# An antibody Fv against a YokE-like PH domain protein

The target was a YokE-like PH domain-containing protein from Bacillaceae, possibly just one domain of it.

Target sequence: MGQRRDLKELSMYLEEDERIFLYVQSKLDERNGILGVTQNRILFTHKPLMKPAYLDTTSYDSIDYILYTEGTGEGELSIHMNNGDIKYVTSHRLIHLKGVSDIVRMFVNNHQRDLLFRNTFNRKQLLE

Starting Fv: VH: QITLKESGPTLVKPTQTLTLTCTVSGFSLTSYGVHWIRQPPGKALEWLGVILPLGLTYYNAAFMSRLTITKDNSKNQVVLTMNNMDPVDTATYYCARDSGDLGAFDYWGQGTLVTVSS VL: DIQMTQSPSSLSASVGDRVTITCKASQDIYDALAWYQQKPGKAPKLLIYDENIRATGVPDRFSGSGYGTDFTFTISSLQPEDIATYFCQQDSSSPLTFGQGTKLEIK

Co-folded model of the target and the binder:
Amino acid sequence: MGQRRDLKELSMYLEEDERIFLYVQSKLDERNGILGVTQNRILFTHKPLMKPAYLDTTSYDSIDYILYTEGTGEGELSIHMNNGDIKYVTSHRLIHLKGVSDIVRMFVNNHQRDLLFRNTFNRKQLLE
Amino acid sequence: QITLKESGPTLVKPTQTLTLTCTVSGFSLTSYGVHWIRQPPGKALEWLGVILPLGLTYYNAAFMSRLTITKDNSKNQVVLTMNNMDPVDTATYYCARDSGDLGAFDYWGQGTLVTVSS
Amino acid sequence: DIQMTQSPSSLSASVGDRVTITCKASQDIYDALAWYQQKPGKAPKLLIYDENIRATGVPDRFSGSGYGTDFTFTISSLQPEDIATYFCQQDSSSPLTFGQGTKLEIK
């Protein structure tokens, strides 16, 4: 029954105009909770009944790349950070974890493309 | 109030393409995925596929070659297109909201019966 | 594909009876199971998700239990309005699959 508390807790950390596109019941580095993906970041929270909430956030611009793998009944998303750290997310909800993984990859790739476009555009302006 | 409603033709000839529209209200397609599920008369429900908030789609492999799900977020519409219809595709077609992390379909449309015959 | 097998396929019970329906998955789906009620000519209604959590507005006479491959749906005291077909659904992996259903009738 902690999933409803986790979901409520997740929504409390959203910034104005920040929206969760998808969320999945999961484990982050062996902690049970809910992982949510927004336009800005990955959020993970767990709110035990009688204890402080756990919160982890990961901005898309801090991610180098991600890998998604799945076996029978369990999937794993590994988040490889620019600083060399790796966060591991597992879930038995494969279609949702895959959806979360694909959304994260899309935002990470878009951020990297935006940096490349900005650098190319700035070079053109300097030459003119 | 959250609602979903299927609309489209109720009779389709074999080999024709079926197009069904799911119109939603009370929630945003930018926040929730929508599934298509069908129920042949007297048989179990069959999951067809889903379109997620950012437009990603996942299909049941059994239908993937002839199935397309698209949406228009501003019109609150999700569209199912299924090519090469056959009499075995006769079913009630439902759209349903994905619950996110619940793993279930928390709101369903009333369904529309599509009959495929000559 | 994960096959979902329900039993019994049909059952009759009296008002006030305890009713139990089972669902078996062909592989471990952990807690990724939902139960639906479907009345004739109507859309399914979600009753239970995550194997044992009641959906909003669902009476407490409906409950679910189980984990892994063997799941049980219970109506603690059958009411006349509970005439329906009940079925399970897994969301552990694609494709999402449903049980064949259990038709519940009142004696």

Binder residues are marked HC (heavy chain) or LC (light chain), and unmarked residues belong to the target. Numbering runs sequentially along each chain and follows no antibody scheme.

The site combined a strand bearing F21 and Y23, a loop bearing H92 and R93, and a helical stretch from L94 to F107. Initially, HC CDR2 lay against F21 and that stretch, HC CDR3 reached Y23 and H96, and LC aspartates surrounded R93. Nothing was measured in a lab: both the structures and the outcomes were computed.

## LC CDR3 and HC CDR2 along the loop and helix

The predicted binding verdict on LC S92→F was far worse than for the starting design, which remained the parent. Phenylalanine packed against G73, H92 and L94 and kept the main-chain hydrogen bond with L94, but lost serine's bond to the H92 backbone. The extra surface apparently could not pay for that polar contact.

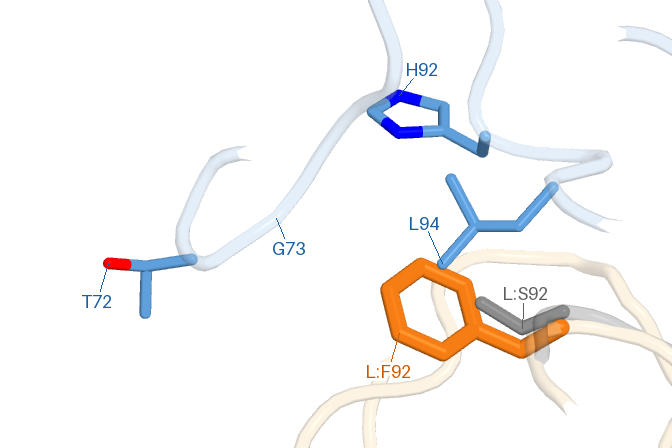
LC S92→F near G73, H92 and L94, with the old side chain gray, the new one orange and target residues blue. Throughout, dashed lines are the polar contacts of just the one model drawn; the text goes by what most predictions agree on, which may be fewer bonds.

Had HC Y58→N been adopted, the target would have been held far more weakly, by prediction. Tyrosine had rested on K98 and G99 and hydrogen-bonded to D102, whereas asparagine only grazed I95 and K98. It was probably too short for either job.

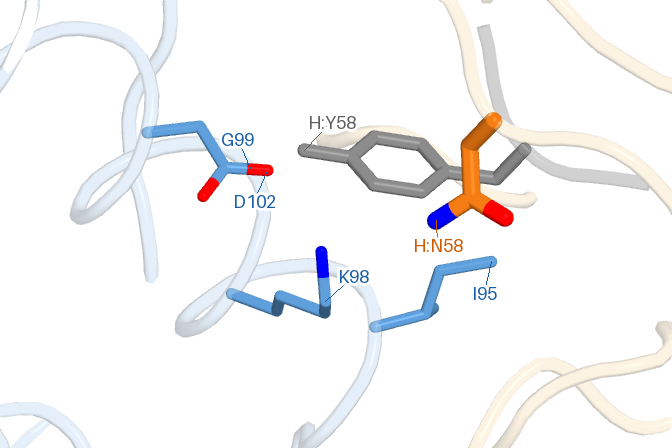
HC Y58→N beside target I95, K98, G99 and D102.

The LC S92→H mutant was compared with the parent and predicted to bind better, so it became the new parent. Histidine packed against G73, H92 and L94, as phenylalanine had, while preserving serine's hydrogen bonds. Its polar ring seemed to suit a spot that offered both a packing surface and a backbone partner.

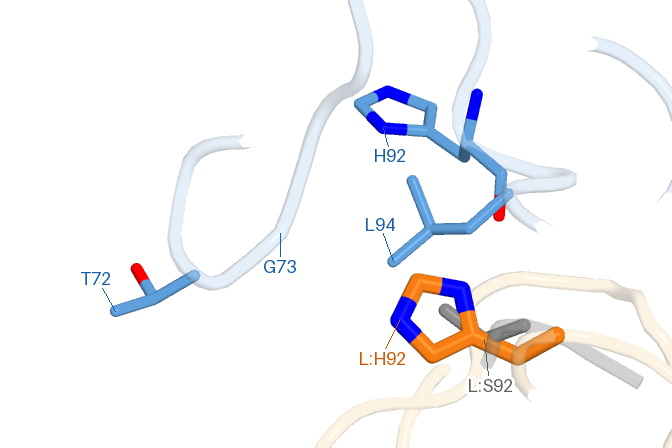
LC S92→H beside target T72, G73, H92 and L94.

## HC CDR3 at Y23 and the neighbouring LC loops

With HC G100→P + HC D101→L, the complex was expected to be more stable, and both replacements were carried forward. Glycine's main-chain bond with Y23 gave way to proline packing on Y23 and H96. Aspartate had contacted Y23 and H96, while leucine reached Q3, R4, L7 and Y23 and bonded to Q25 through its backbone. A stiffer loop and better nonpolar burial were plausible causes, but the pose also shifted, and this mutant could not separate the two replacements.

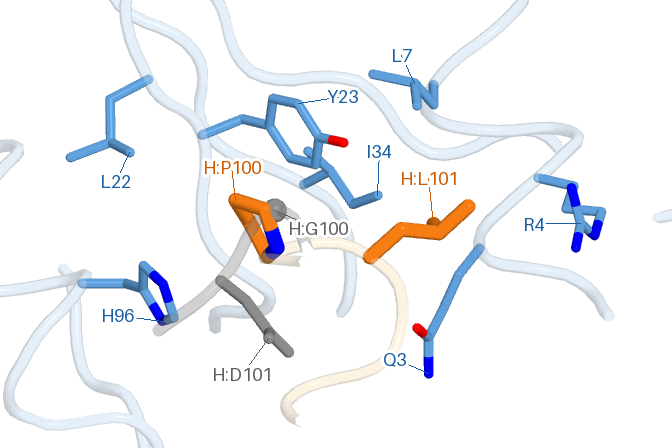
HC G100→P + HC D101→L near target Q3, R4, L7, Y23 and H96, with the old binder laid onto the new pose.

Modelling suggested that HC L101→N + LC Y30→D left affinity far lower than before. Asparagine kept L7 and Y23 and hydrogen-bonded to the latter, but let go of Q3 and R4. LC Y30 had covered G73, E74 and H92, whereas aspartate hardly reached H92. Either loss of packing could have contributed.

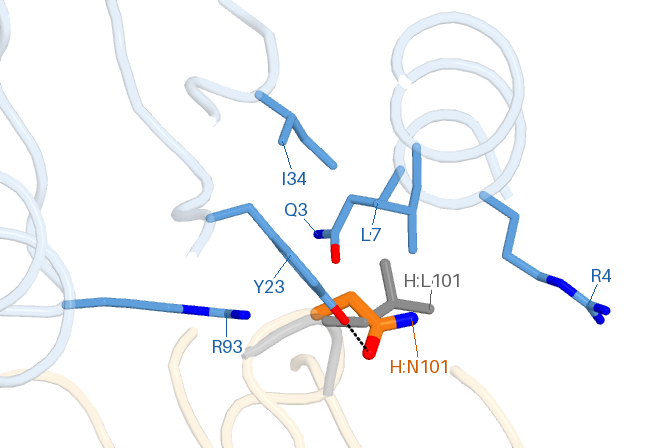
HC L101→N among target Q3, R4, L7 and Y23.

For LC A32→V, predicted binding held about steady, and the parent was kept. Valine added H92 to alanine's contact with R93, while the salt bridge from LC D31 to R93 disappeared. Gain and loss may have cancelled.

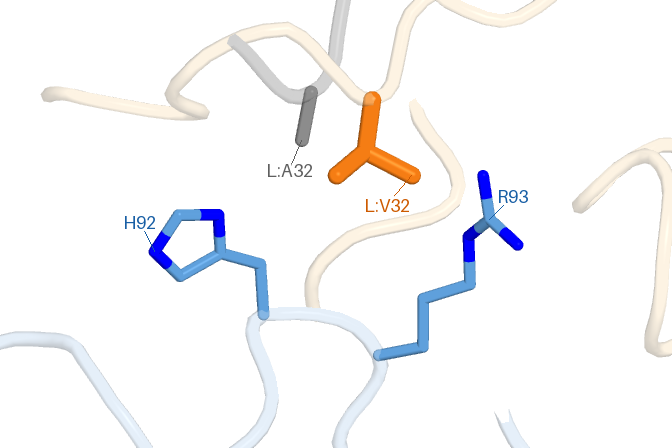
LC A32→V beside target H92 and R93.

Reverting with HC L101→D + LC H92→S was predicted to loosen the hold on the target. Aspartate formed a salt bridge with R4 and a hydrogen bond to Y23 but no longer packed on Q3. Serine kept the hydrogen bonds at its position without histidine's packing on H92 and L94. Across the pair, new polar contacts seemed a poor trade for lost packing.

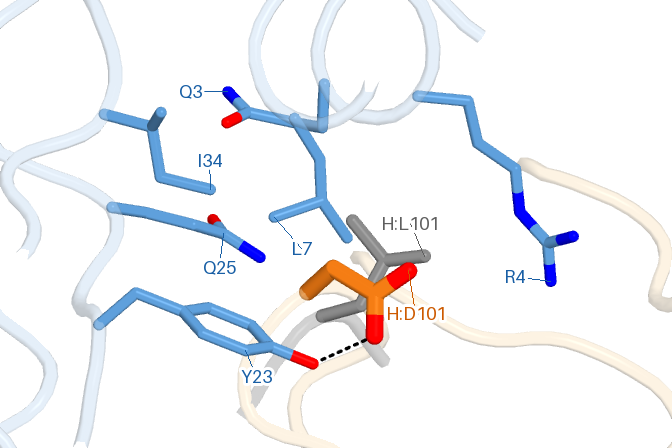
HC L101→D among target R4, L7, Y23 and Q25.

HC L101→N alone was set against the parent, and its computed binding was worse. Contacts with L7 and Y23 survived, but those with Q3, R4 and Q25 did not, suggesting that leucine's nonpolar reach mattered. The drop was smaller than when LC Y30→D accompanied it, implying that the tyrosine contributed too.

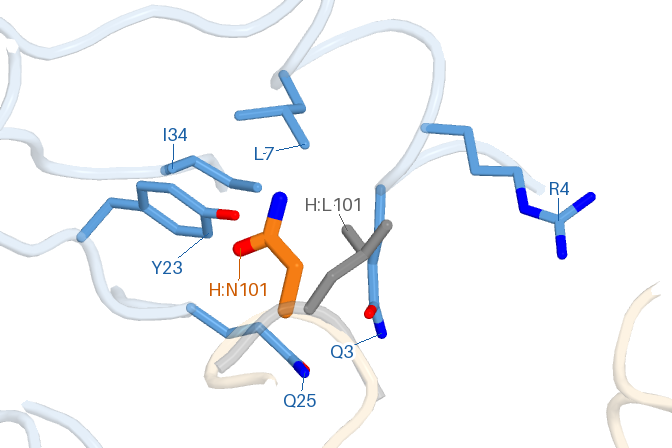
HC L101→N near target Q3, R4, L7, Y23 and Q25.

## The LC around R93 and the HC along the helix

Once the binder acquired HC L52→G + LC D91→N, the modelled complex was far less stable. Glycine gave up leucine's packing on L22, and neutral asparagine exchanged the R93 salt bridge for glancing contacts. HC L56 also left G99 and I103, perhaps because glycine loosened HC CDR2. Neither replacement was tested alone.

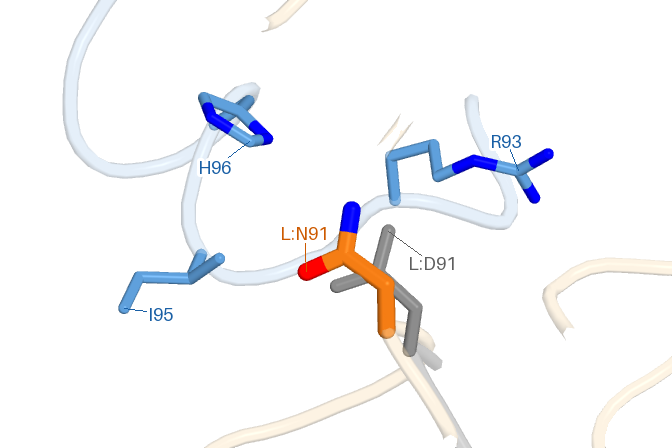
LC D91→N near target R93, I95 and H96.

The prediction for LC D50→Y + LC S94→L put affinity far below the parent's. Tyrosine packed on Q3 and R93 and still bonded to Q25, but forfeited aspartate's R93 salt bridge and Q3 hydrogen bond. Leucine touched I95, as serine had. The lost charge pairing was a likely cost, though added bulk at either position could also have hurt.

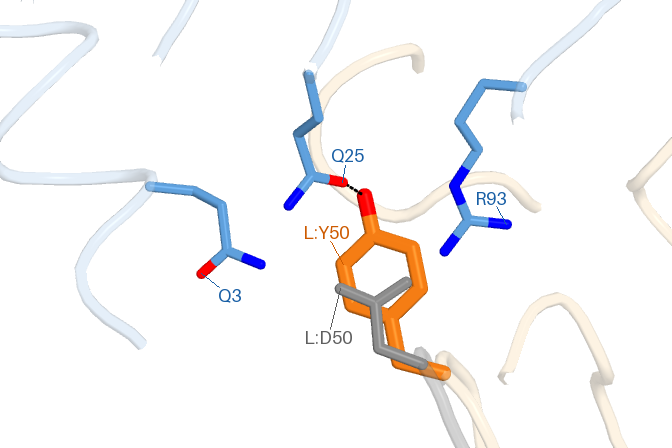
LC D50→Y beside target Q3, Q25 and R93.

The computed verdict on HC Y58→F + LC D91→Y was that binding worsened. Phenylalanine stayed on K98 and G99 and added I95, but had no hydroxyl for D102. The new LC tyrosine leaned on R93 where aspartate had formed a salt bridge. Each replacement traded a polar interaction for packing, and either might have been responsible.

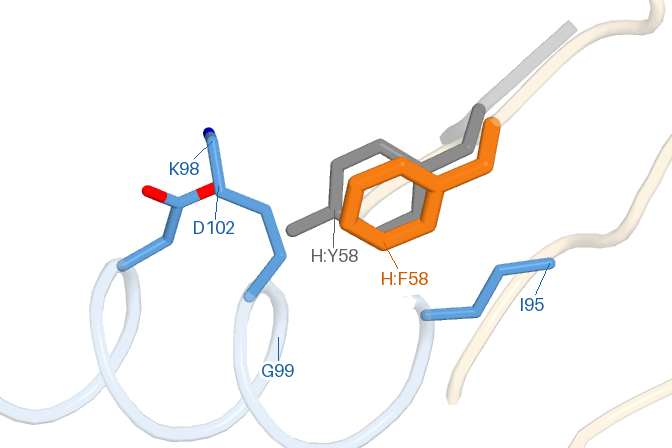
HC Y58→F beside target I95, K98, G99 and D102.

With HC L54→I + HC D98→P in place, the target was expected to be held far more weakly. Isoleucine retained leucine's partners F21, I103, M106 and F107. Proline lost aspartate's hydrogen bond and packing with H96, and HC P100 came off Y23. The contacts pointed toward a disturbed HC CDR3, without clearing the isoleucine.

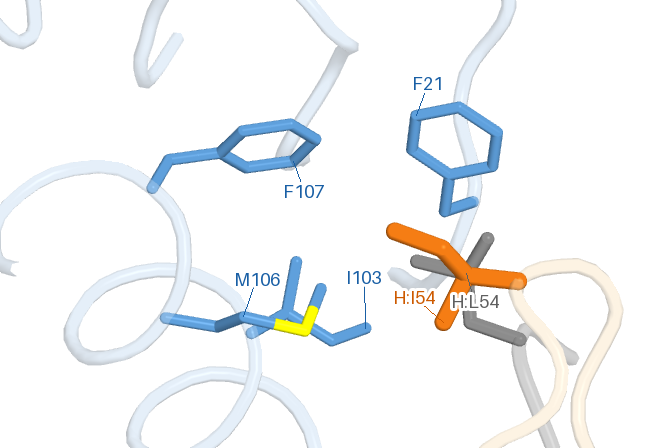
HC L54→I against target F21, I103, M106 and F107.

The LC A32→V + LC D91→G mutant was judged roughly equivalent to the parent in predicted binding and was not kept. Valine again touched H92 and R93, and the salt bridges from LC D31 and LC D91 to R93 were lost. The backbones of HC P100 and HC L101 bonded to R93 instead, possibly compensating. The charge of LC D91 thus appeared dispensable, at least in this setting.

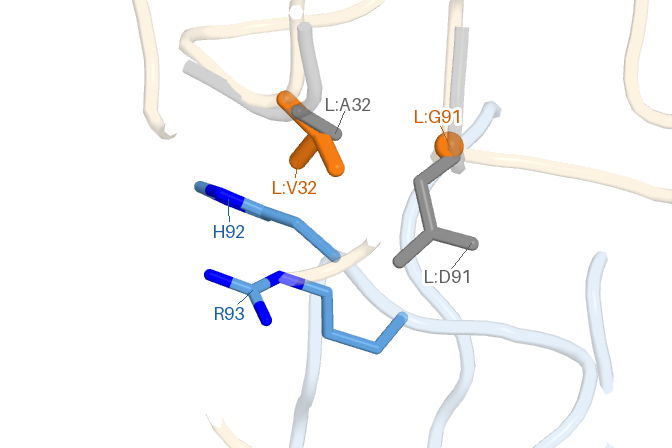
LC A32→V + LC D91→G beside target H92 and R93.

## The HC at I95 and Y23

Given HC V50→R + HC P100→F, the complex was computed to be less stable. Arginine packed on I95 and bonded to its backbone, where valine had only brushed it. Phenylalanine kept proline's Y23 contact but exchanged H96 for L22. HC L56 and HC Y58 lost packing along the helix, so the larger side chains may have displaced their neighbours.

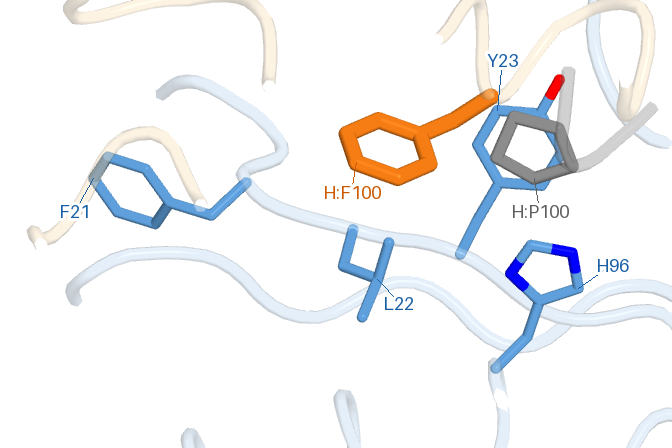
HC P100→F near target F21, L22, Y23 and H96.

The model suggested that HC L101→G left affinity lower than before. Glycine scarcely met Y23 and lost leucine's contacts with Q3, R4, L7 and Q25. Together with the asparagine and aspartate mutants, this argued for a sizeable nonpolar side chain here.

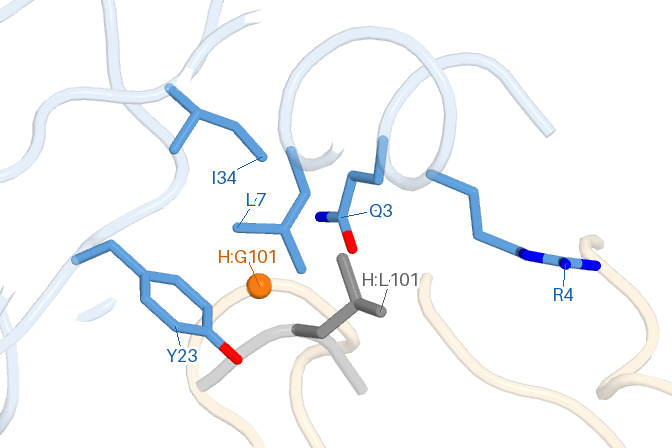
HC L101→G among target Q3, R4, L7 and Y23.

## The interface as a whole

The best design carried LC S92→H + HC G100→P + HC D101→L. It was predicted to bind far better than the starting Fv, and its interface was modelled with confidence.

Final Fv: VH: QITLKESGPTLVKPTQTLTLTCTVSGFSLTSYGVHWIRQPPGKALEWLGVILPLGLTYYNAAFMSRLTITKDNSKNQVVLTMNNMDPVDTATYYCARDSPLLGAFDYWGQGTLVTVSS VL: DIQMTQSPSSLSASVGDRVTITCKASQDIYDALAWYQQKPGKAPKLLIYDENIRATGVPDRFSGSGYGTDFTFTISSLQPEDIATYFCQQDHSSPLTFGQGTKLEIK

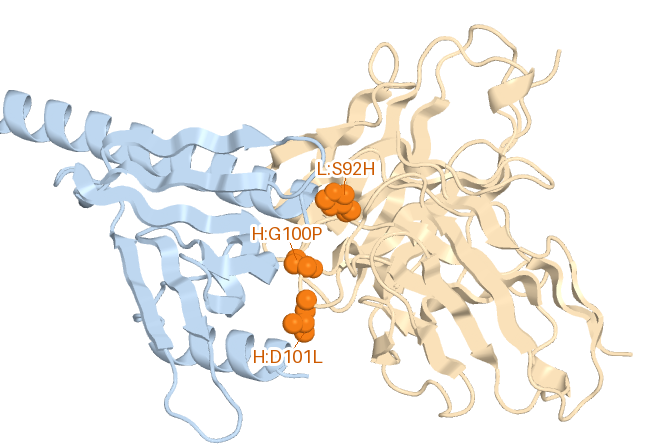
The final complex, with the target pale blue, the binder pale orange and side chains that differ from the start as orange spheres.

The predictions most directly favored three side chains: leucine at HC 101 to cover Q3, R4, L7 and Y23, histidine at LC 92 to both pack and hydrogen-bond at target H92, and tyrosine at HC 58 to span K98, G99 and D102. They disfavored asparagine or glycine at HC 101, phenylalanine at LC 92 and the shorter asparagine at HC 58.

Less certainly, since the evidence came from paired replacements, they favored HC P100 against Y23 and H96, HC D98 bonded to H96, HC L52 on L22, the LC Y30 ring over G73 and E74, and acidic LC D50 beside R93. HC L54 covered the hydrophobic patch of F21, I103, M106 and F107, although its own contribution was never isolated. LC A32 tolerated valine, alone or with glycine at LC 91, without predicted gain. Overall, the predictions favored adding packing while preserving the polar contacts to H96, D102, R93 and the H92 backbone, and avoiding bulk that displaced them.